Q: A tryptophan on one of its strands is the most distinctive residue at this site on the target, a peptidase A2 domain-containing protein from an unclassified Sulfolobus. The binder is a 73-residue minibinder.

Target: MSNIKPNLKVFSFSDIMGNKIPLIDVEVECPKYNSWMRIKGLIDSGSRYSLLSEERIKNCFHSSSFLDVVSINGLWRERYKAKIKILENVINISVVSFDMNSINLPIIPEMILGRESVLDKVVMTFYKNNYFSIYID

Starting binder: NRADDTGPPVALVFSLTDPDLVVEILNRITAAVPDPRVEIYVRKDGDRIYVEVAGITAAAAPDLREIVDEEEQ

Computed backbone of the complex, before any changes:
């Protein structure tokens, strides 16, 4: 059996009210149910931290996954260890618990893929407003 | 406050097992003393979360200690 994992995947932007938005489906491990949740993640290189729905964290994560606290816009938030799956690769990351309903978009992502600690593990390439790619070494 | 610069800074140290209480305490402390020179250090050891709030003034310390004590009740 070949176990070759894809190193590169090309994605289309999501077209939301004329805006082309880099949304992808992300699989995030749910330790409480020993399962994977498939959620919408927004790629955001402007965000230092990766954010995950506080409801998903409350429902799916053990307190033992807690790492530390960080400050976002003057408010302290909990940060957790997490596992995600991108291109058939399981990646250990950190996520900050966040109220995603506070984001003013027509479609509310459940996750922000920020620099720490998702985008610092991949190579992103944007091909104008047509598509983008994710490459993992 | 320049008057608070005349003494050495002090630290507030505590530990809890509940991350939600840690965050609540830190947000109350930050609201009470919005000083950008205050540093927060967090370390987890087993199921306990150890927190140090460094760089606070001796004048502010009793009020901030009270915030921690209230949440530990």

How firm is the evidence?

A: Structures and binding effects are all computed, not measured, and may be mistaken. Each design is compared with the best so far, called the reference.

Q: How would you characterise the impact of D20Y, V23L and I49R on the bound state?

A: It is predicted to be destabilised. The first two substitutions lie in the binder's first helix, the other in its third strand. Neither this design nor the start has a reliable placement on the target, so contacts offer no explanation.

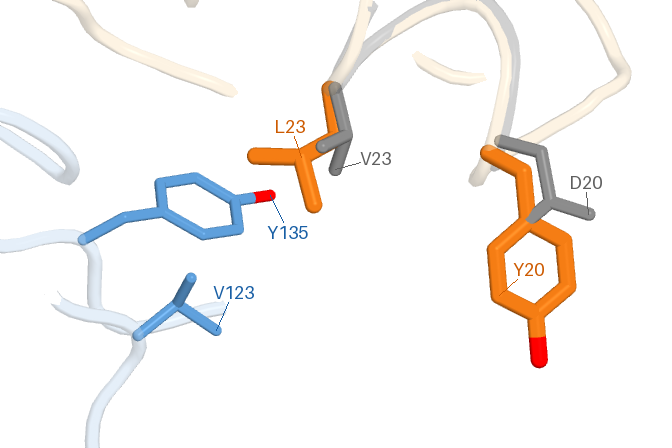
V23L and D20Y near target Val123 and Tyr135, with the old binder laid onto the new pose, old side chains gray, new ones orange and target residues blue. Throughout, dashed lines are the polar contacts of just the one model drawn; the text follows the consensus of the predictions, so the two can differ.

Q: Give a verdict on L26Y: tighter, looser or the same?

A: Looser, by prediction. A larger, more polar side chain enters the first helix, but the binding mode remains too uncertain to interpret.

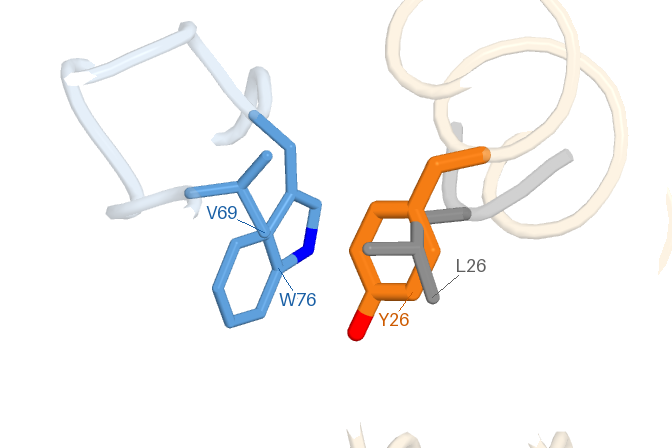
L26Y with target Val69 and Trp76.

Q: Evaluate P19R against the reference.

A: It probably underperforms. Flexible, charged arginine replaces rigid proline in the same helix, again without a trustworthy pose.

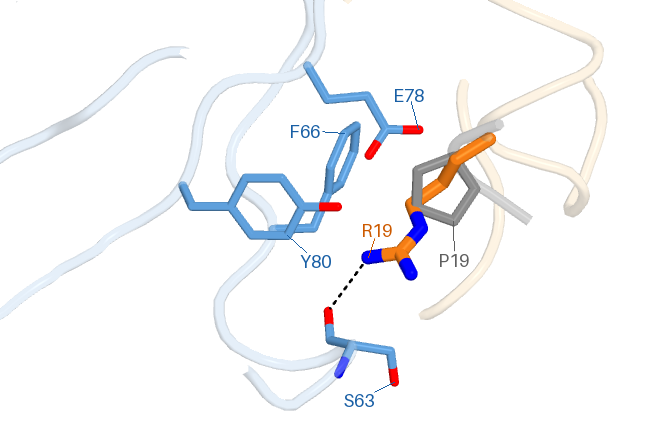
P19R with target Ser63, Phe66, Glu78 and Tyr80.

Q: What does N27H do to the bound state?

A: The model has it destabilised. This helix position exchanges an amide for a ring, and no dependable contacts show why that hurts. The start remains the reference.

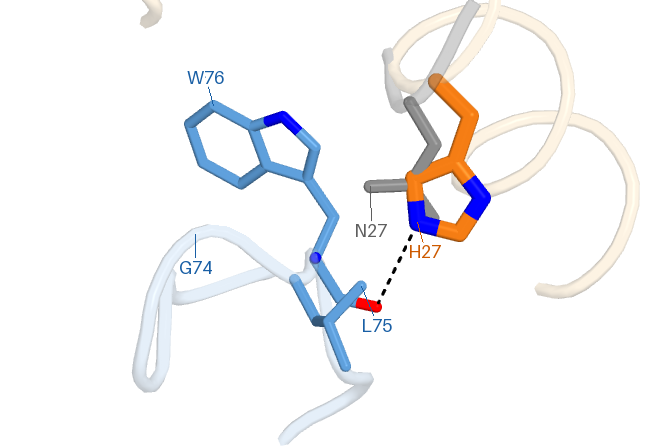
N27H with target Gly74, Leu75 and Trp76.

Q: Your verdict on I40V?

A: Predicted tighter, and it becomes the reference. A credible pose appears, with Val40 on the binder's second strand resting against target Trp76. Valine is one carbon shorter than isoleucine, which may leave room for the large indole ring while keeping a hydrophobic surface against it.

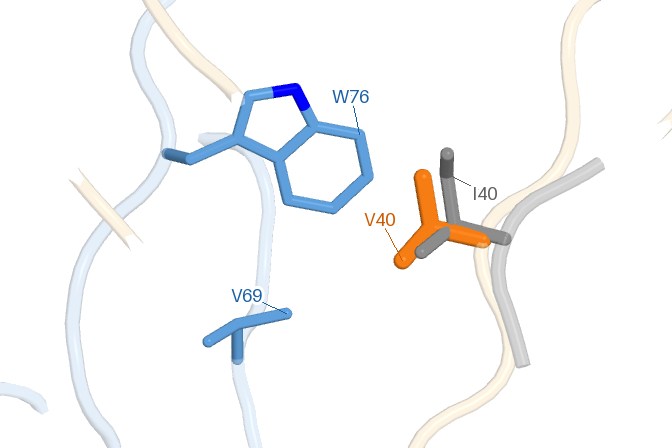
I40V with target Val69 and Trp76.

Q: How does L16A compare with the reference?

A: It probably outperforms it, and is carried forward. Neither leucine nor alanine at this first-strand position makes lasting contact with the target, so any benefit is presumably indirect.

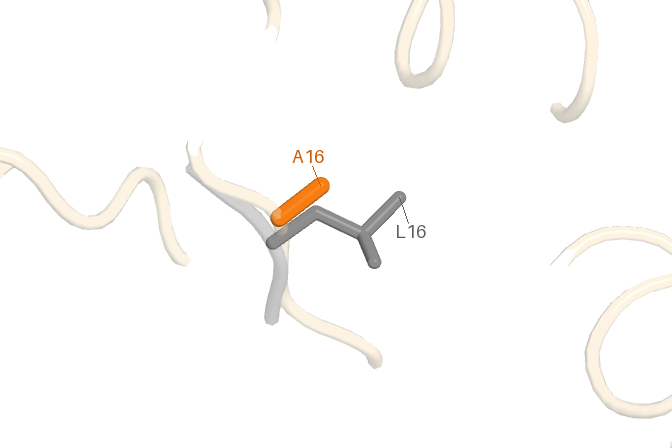
L16A, with no target residue close enough to draw.

Q: How does V40W affect the bound state?

A: It is strongly destabilised in the prediction. The new tryptophan still meets target Trp76, but its neighbours rearrange. Binder Val23 and Val42 pick up target Val69, while binder Pro19, Val23 and Leu26 lose target Ser63, Glu78 and Val69 respectively. The extra bulk seems to unseat the helix.

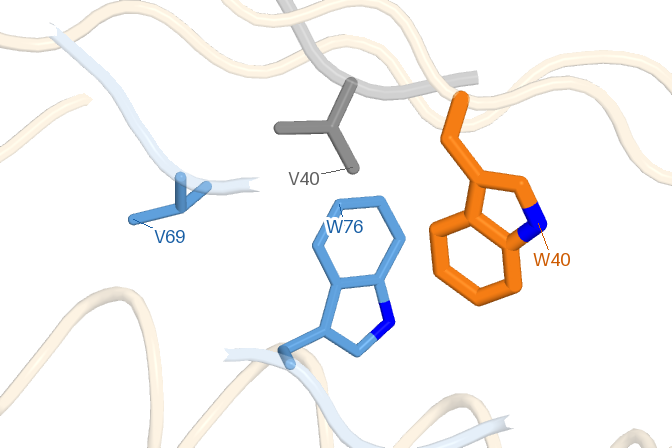
V40W with target Val69 and Trp76.

Q: Tighter, looser or the same with D20R, V42Y and I49M?

A: Much looser, as modelled. Binder Arg20 keeps a backbone hydrogen bond to target Glu78 and removes aspartate's like-charge pairing with it. Binder Met49 lies against target Phe66, as isoleucine does. On the second strand, position 42 trades target Asp68 for Val69 and Trp76.

Elsewhere, binder Val23 shifts from target Trp76 to Val69, binder Pro19 loses target Ser63 and Glu78, and binder Lys44 gains a hydrogen bond to the backbone of target Leu67. The bulky tyrosine may displace the helix, but no substitution is isolated here.

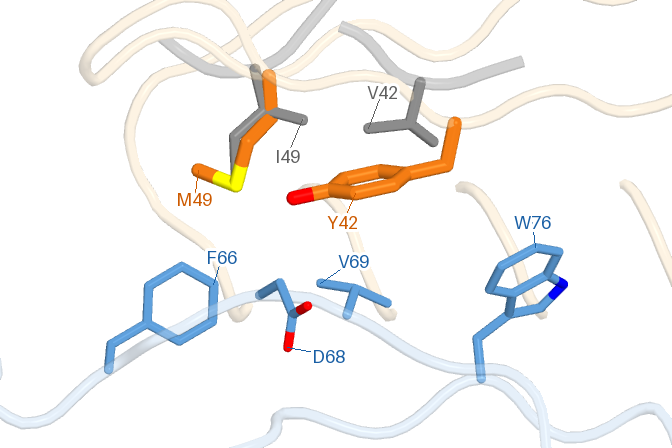
V42Y and I49M with target Phe66, Asp68, Val69 and Trp76, the old binder laid onto the new pose.

Q: Evaluate V40I against the reference.

A: It probably falls far short. Isoleucine, now alongside binder Ala16, touches target Trp76 just as valine does, so the contacts alone do not explain the drop. Since both larger residues fare worse than valine, a tight limit on space is a reasonable inference.

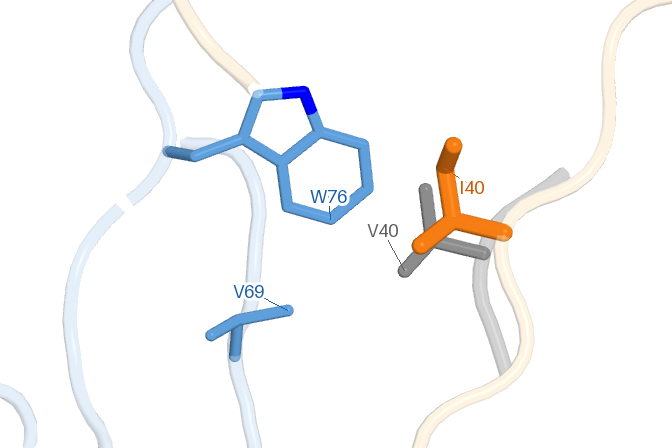
V40I with target Val69 and Trp76.

Q: What is the impact of T30S on the bound state?

A: It is predicted to be essentially unaltered. Threonine and serine at this first-helix position both hydrogen bond to target Trp76, suggesting that the hydroxyl matters more than the methyl. The reference keeps threonine.

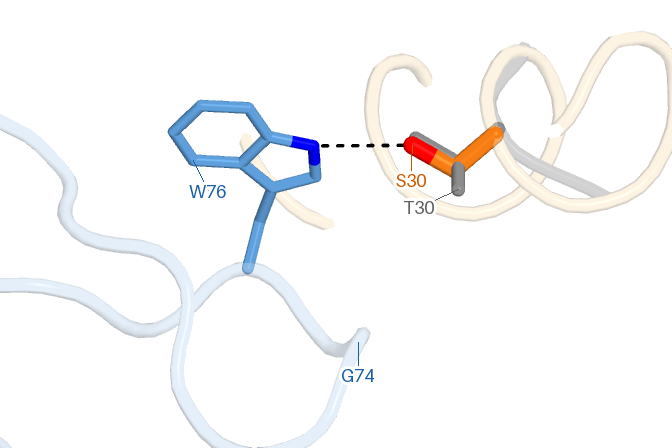
T30S with target Gly74 and Trp76.

Q: And the verdict on D20S?

A: About the same predicted binding, so it is not kept. Serine preserves the backbone hydrogen bond to target Glu78 and removes the nearby negative charge, while binder Val42 gains contact with target Phe66. Relieving that repulsion is apparently not enough by itself.

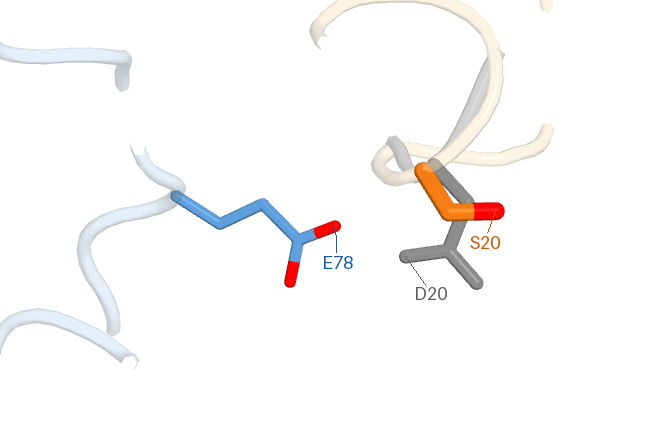
D20S with target Glu78.

Q: How do D20R, E24R and V33H together measure up?

A: They probably outperform the reference, and all three are carried forward. Binder Arg20 only grazes target Lys58 and Glu78, without the earlier backbone hydrogen bond or like-charge pairing. Position 24 in the helix and position 33 in a loop have no persistent target contact before or after. Binder Val42 gains target Phe66.

Turning two acids into arginines may suit the neighbourhood of target Glu78, but no single substitution can take the credit. Arg20 also appears in the much poorer design with V42Y and I49M.

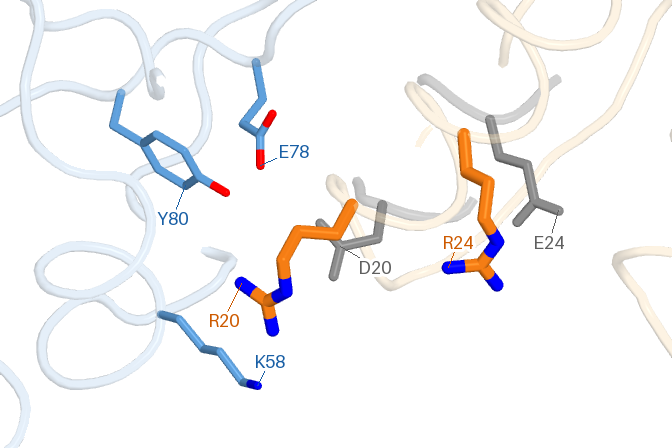
D20R and E24R with target Lys58, Glu78 and Tyr80.

Q: How would you characterise the bound state with D63E?

A: Effectively unaltered, according to the model. This position in the binder's second helix keeps its charge and engages the target with neither side chain. Aspartate stays.

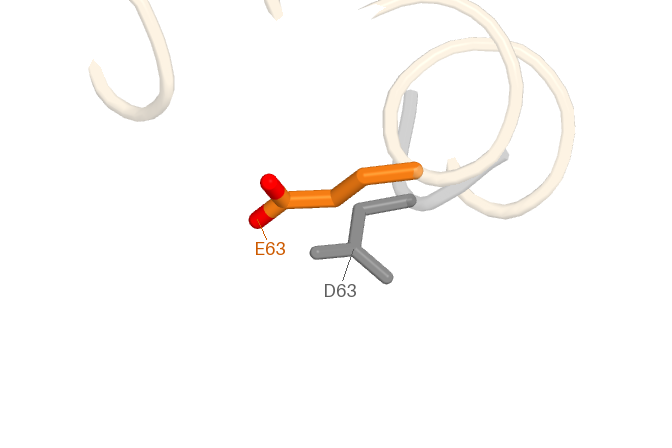
D63E, with no target residue close enough to draw.

Q: Is A11P tighter, looser or the same?

A: Expected to be about the same, and not adopted. Proline can disrupt a strand, but this position on the binder's first strand seems to tolerate it, and neither residue has a stable target contact.

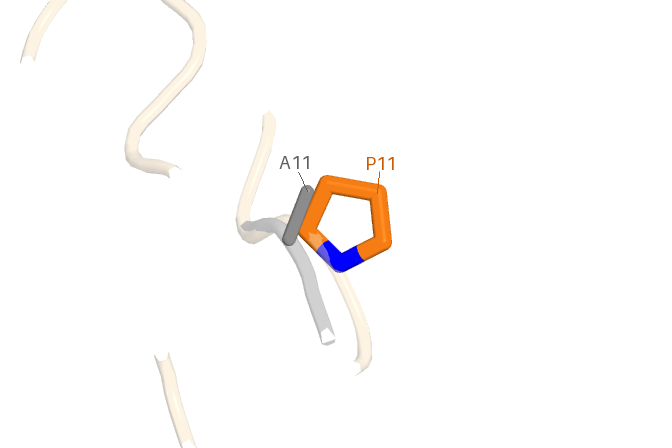
A11P, with no target residue close enough to draw.

Q: Evaluate T17R, R20D and K44E against the reference.

A: The design probably underperforms by a wide margin, and has no reliable pose. In the reference, binder Thr17 in a loop brushes target Ser63, and binder Arg20 has only marginal contacts. Lys44, on the binder's second strand, does more: it lies against target Phe66 and hydrogen bonds to the backbone of target Ser64 and Phe66.

Glutamate's side chain cannot donate such bonds, and earlier designs hold a pose with Asp20. That makes K44E the likeliest cause, though it is not tested alone.

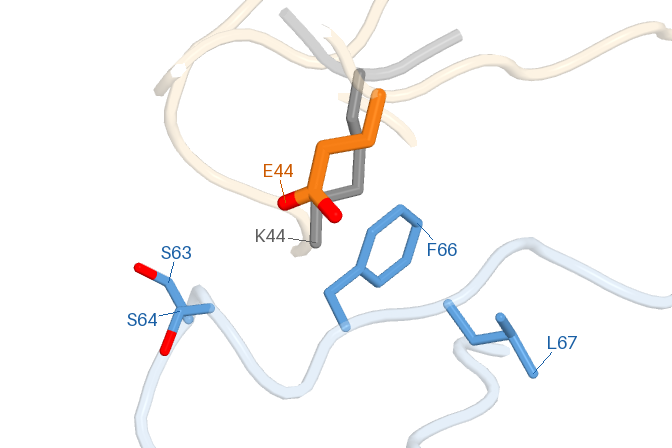
K44E with target Ser63, Ser64, Phe66 and Leu67.

Q: What happens to the bound state with V23D, N27H and V40E?

A: The prediction is severe destabilisation, with no credible pose. All three positions touch target Trp76 in the reference. Binder Val23 also meets target Arg77 and Glu78, while binder Asn27 contacts target Leu75 and hydrogen bonds to the Trp76 backbone.

Replacing two valines with acids would put charges against the indole, which is likely costly, and histidine may not reproduce asparagine's bond. Their separate contributions are unknown.

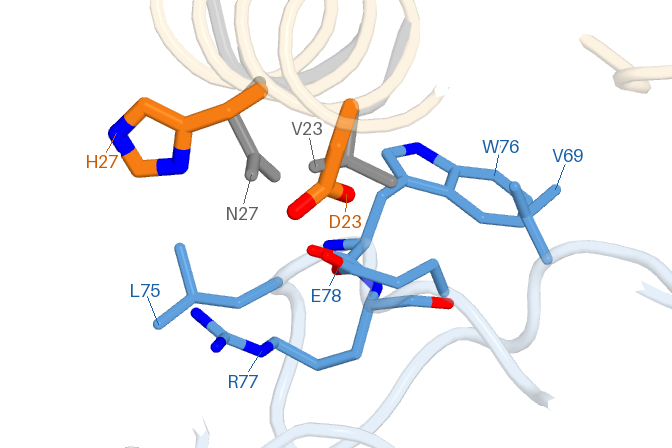
V23D and N27H with target Val69, Leu75, Trp76, Arg77 and Glu78, the variant laid onto the earlier design's pose.

Q: Give a verdict on T30S in the present reference.

A: Predicted binding is again about the same. Serine retains the hydrogen bond to target Trp76, supporting the idea that either small hydroxyl residue serves. Threonine stays.

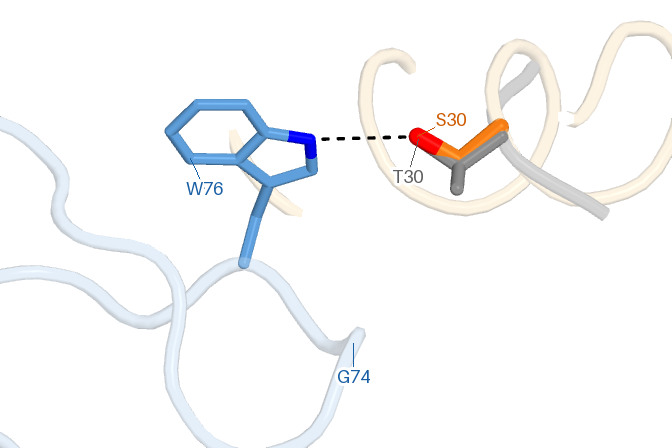
T30S with target Gly74 and Trp76.

Q: Which design is best overall?

A: The one combining L16A, D20R, E24R, V33H and I40V. It is predicted to bind far better than the start, with a confidently modelled interface.

Its sequence: NRADDTGPPVALVFSATDPRLVVRILNRITAAHPDPRVEVYVRKDGDRIYVEVAGITAAAAPDLREIVDEEEQ

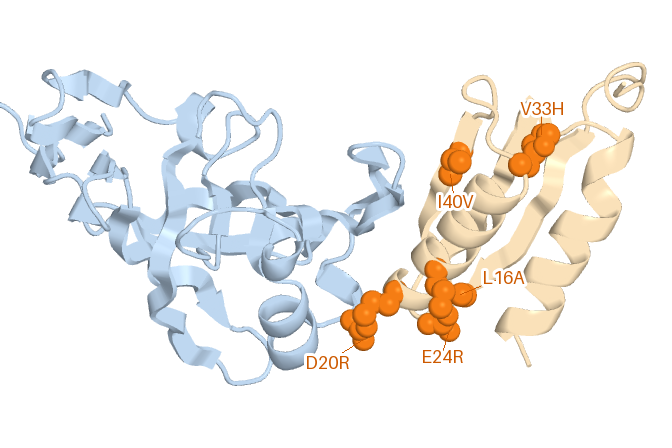
The whole final complex, target pale blue and binder pale orange, with side chains that differ from the start as orange spheres.

Q: What does this target want from a binder?

A: The predictions favor surrounding target Trp76 with modest hydrophobic side chains: binder Val23, Val40 and Leu26, the last also reaching target Val69. Position 40 does best with valine, ahead of isoleucine and tryptophan. Two polar binder residues complete this patch, Asn27 bonding to the tryptophan's backbone and threonine or serine at 30 supplying a hydroxyl.

A second patch centres on target Phe66, met by binder Pro19, Val42, Ile49 and Lys44. The proline also touches target Ser63, Glu78 and Tyr80, and the lysine donates hydrogen bonds to the target backbone.

The predictions argue against extra bulk at binder position 40. On the weaker evidence of combined substitutions, they favor arginines at 20 and 24 together with histidine at 33, and disfavor a large aromatic at 42 and acids at 23, 40 or 44.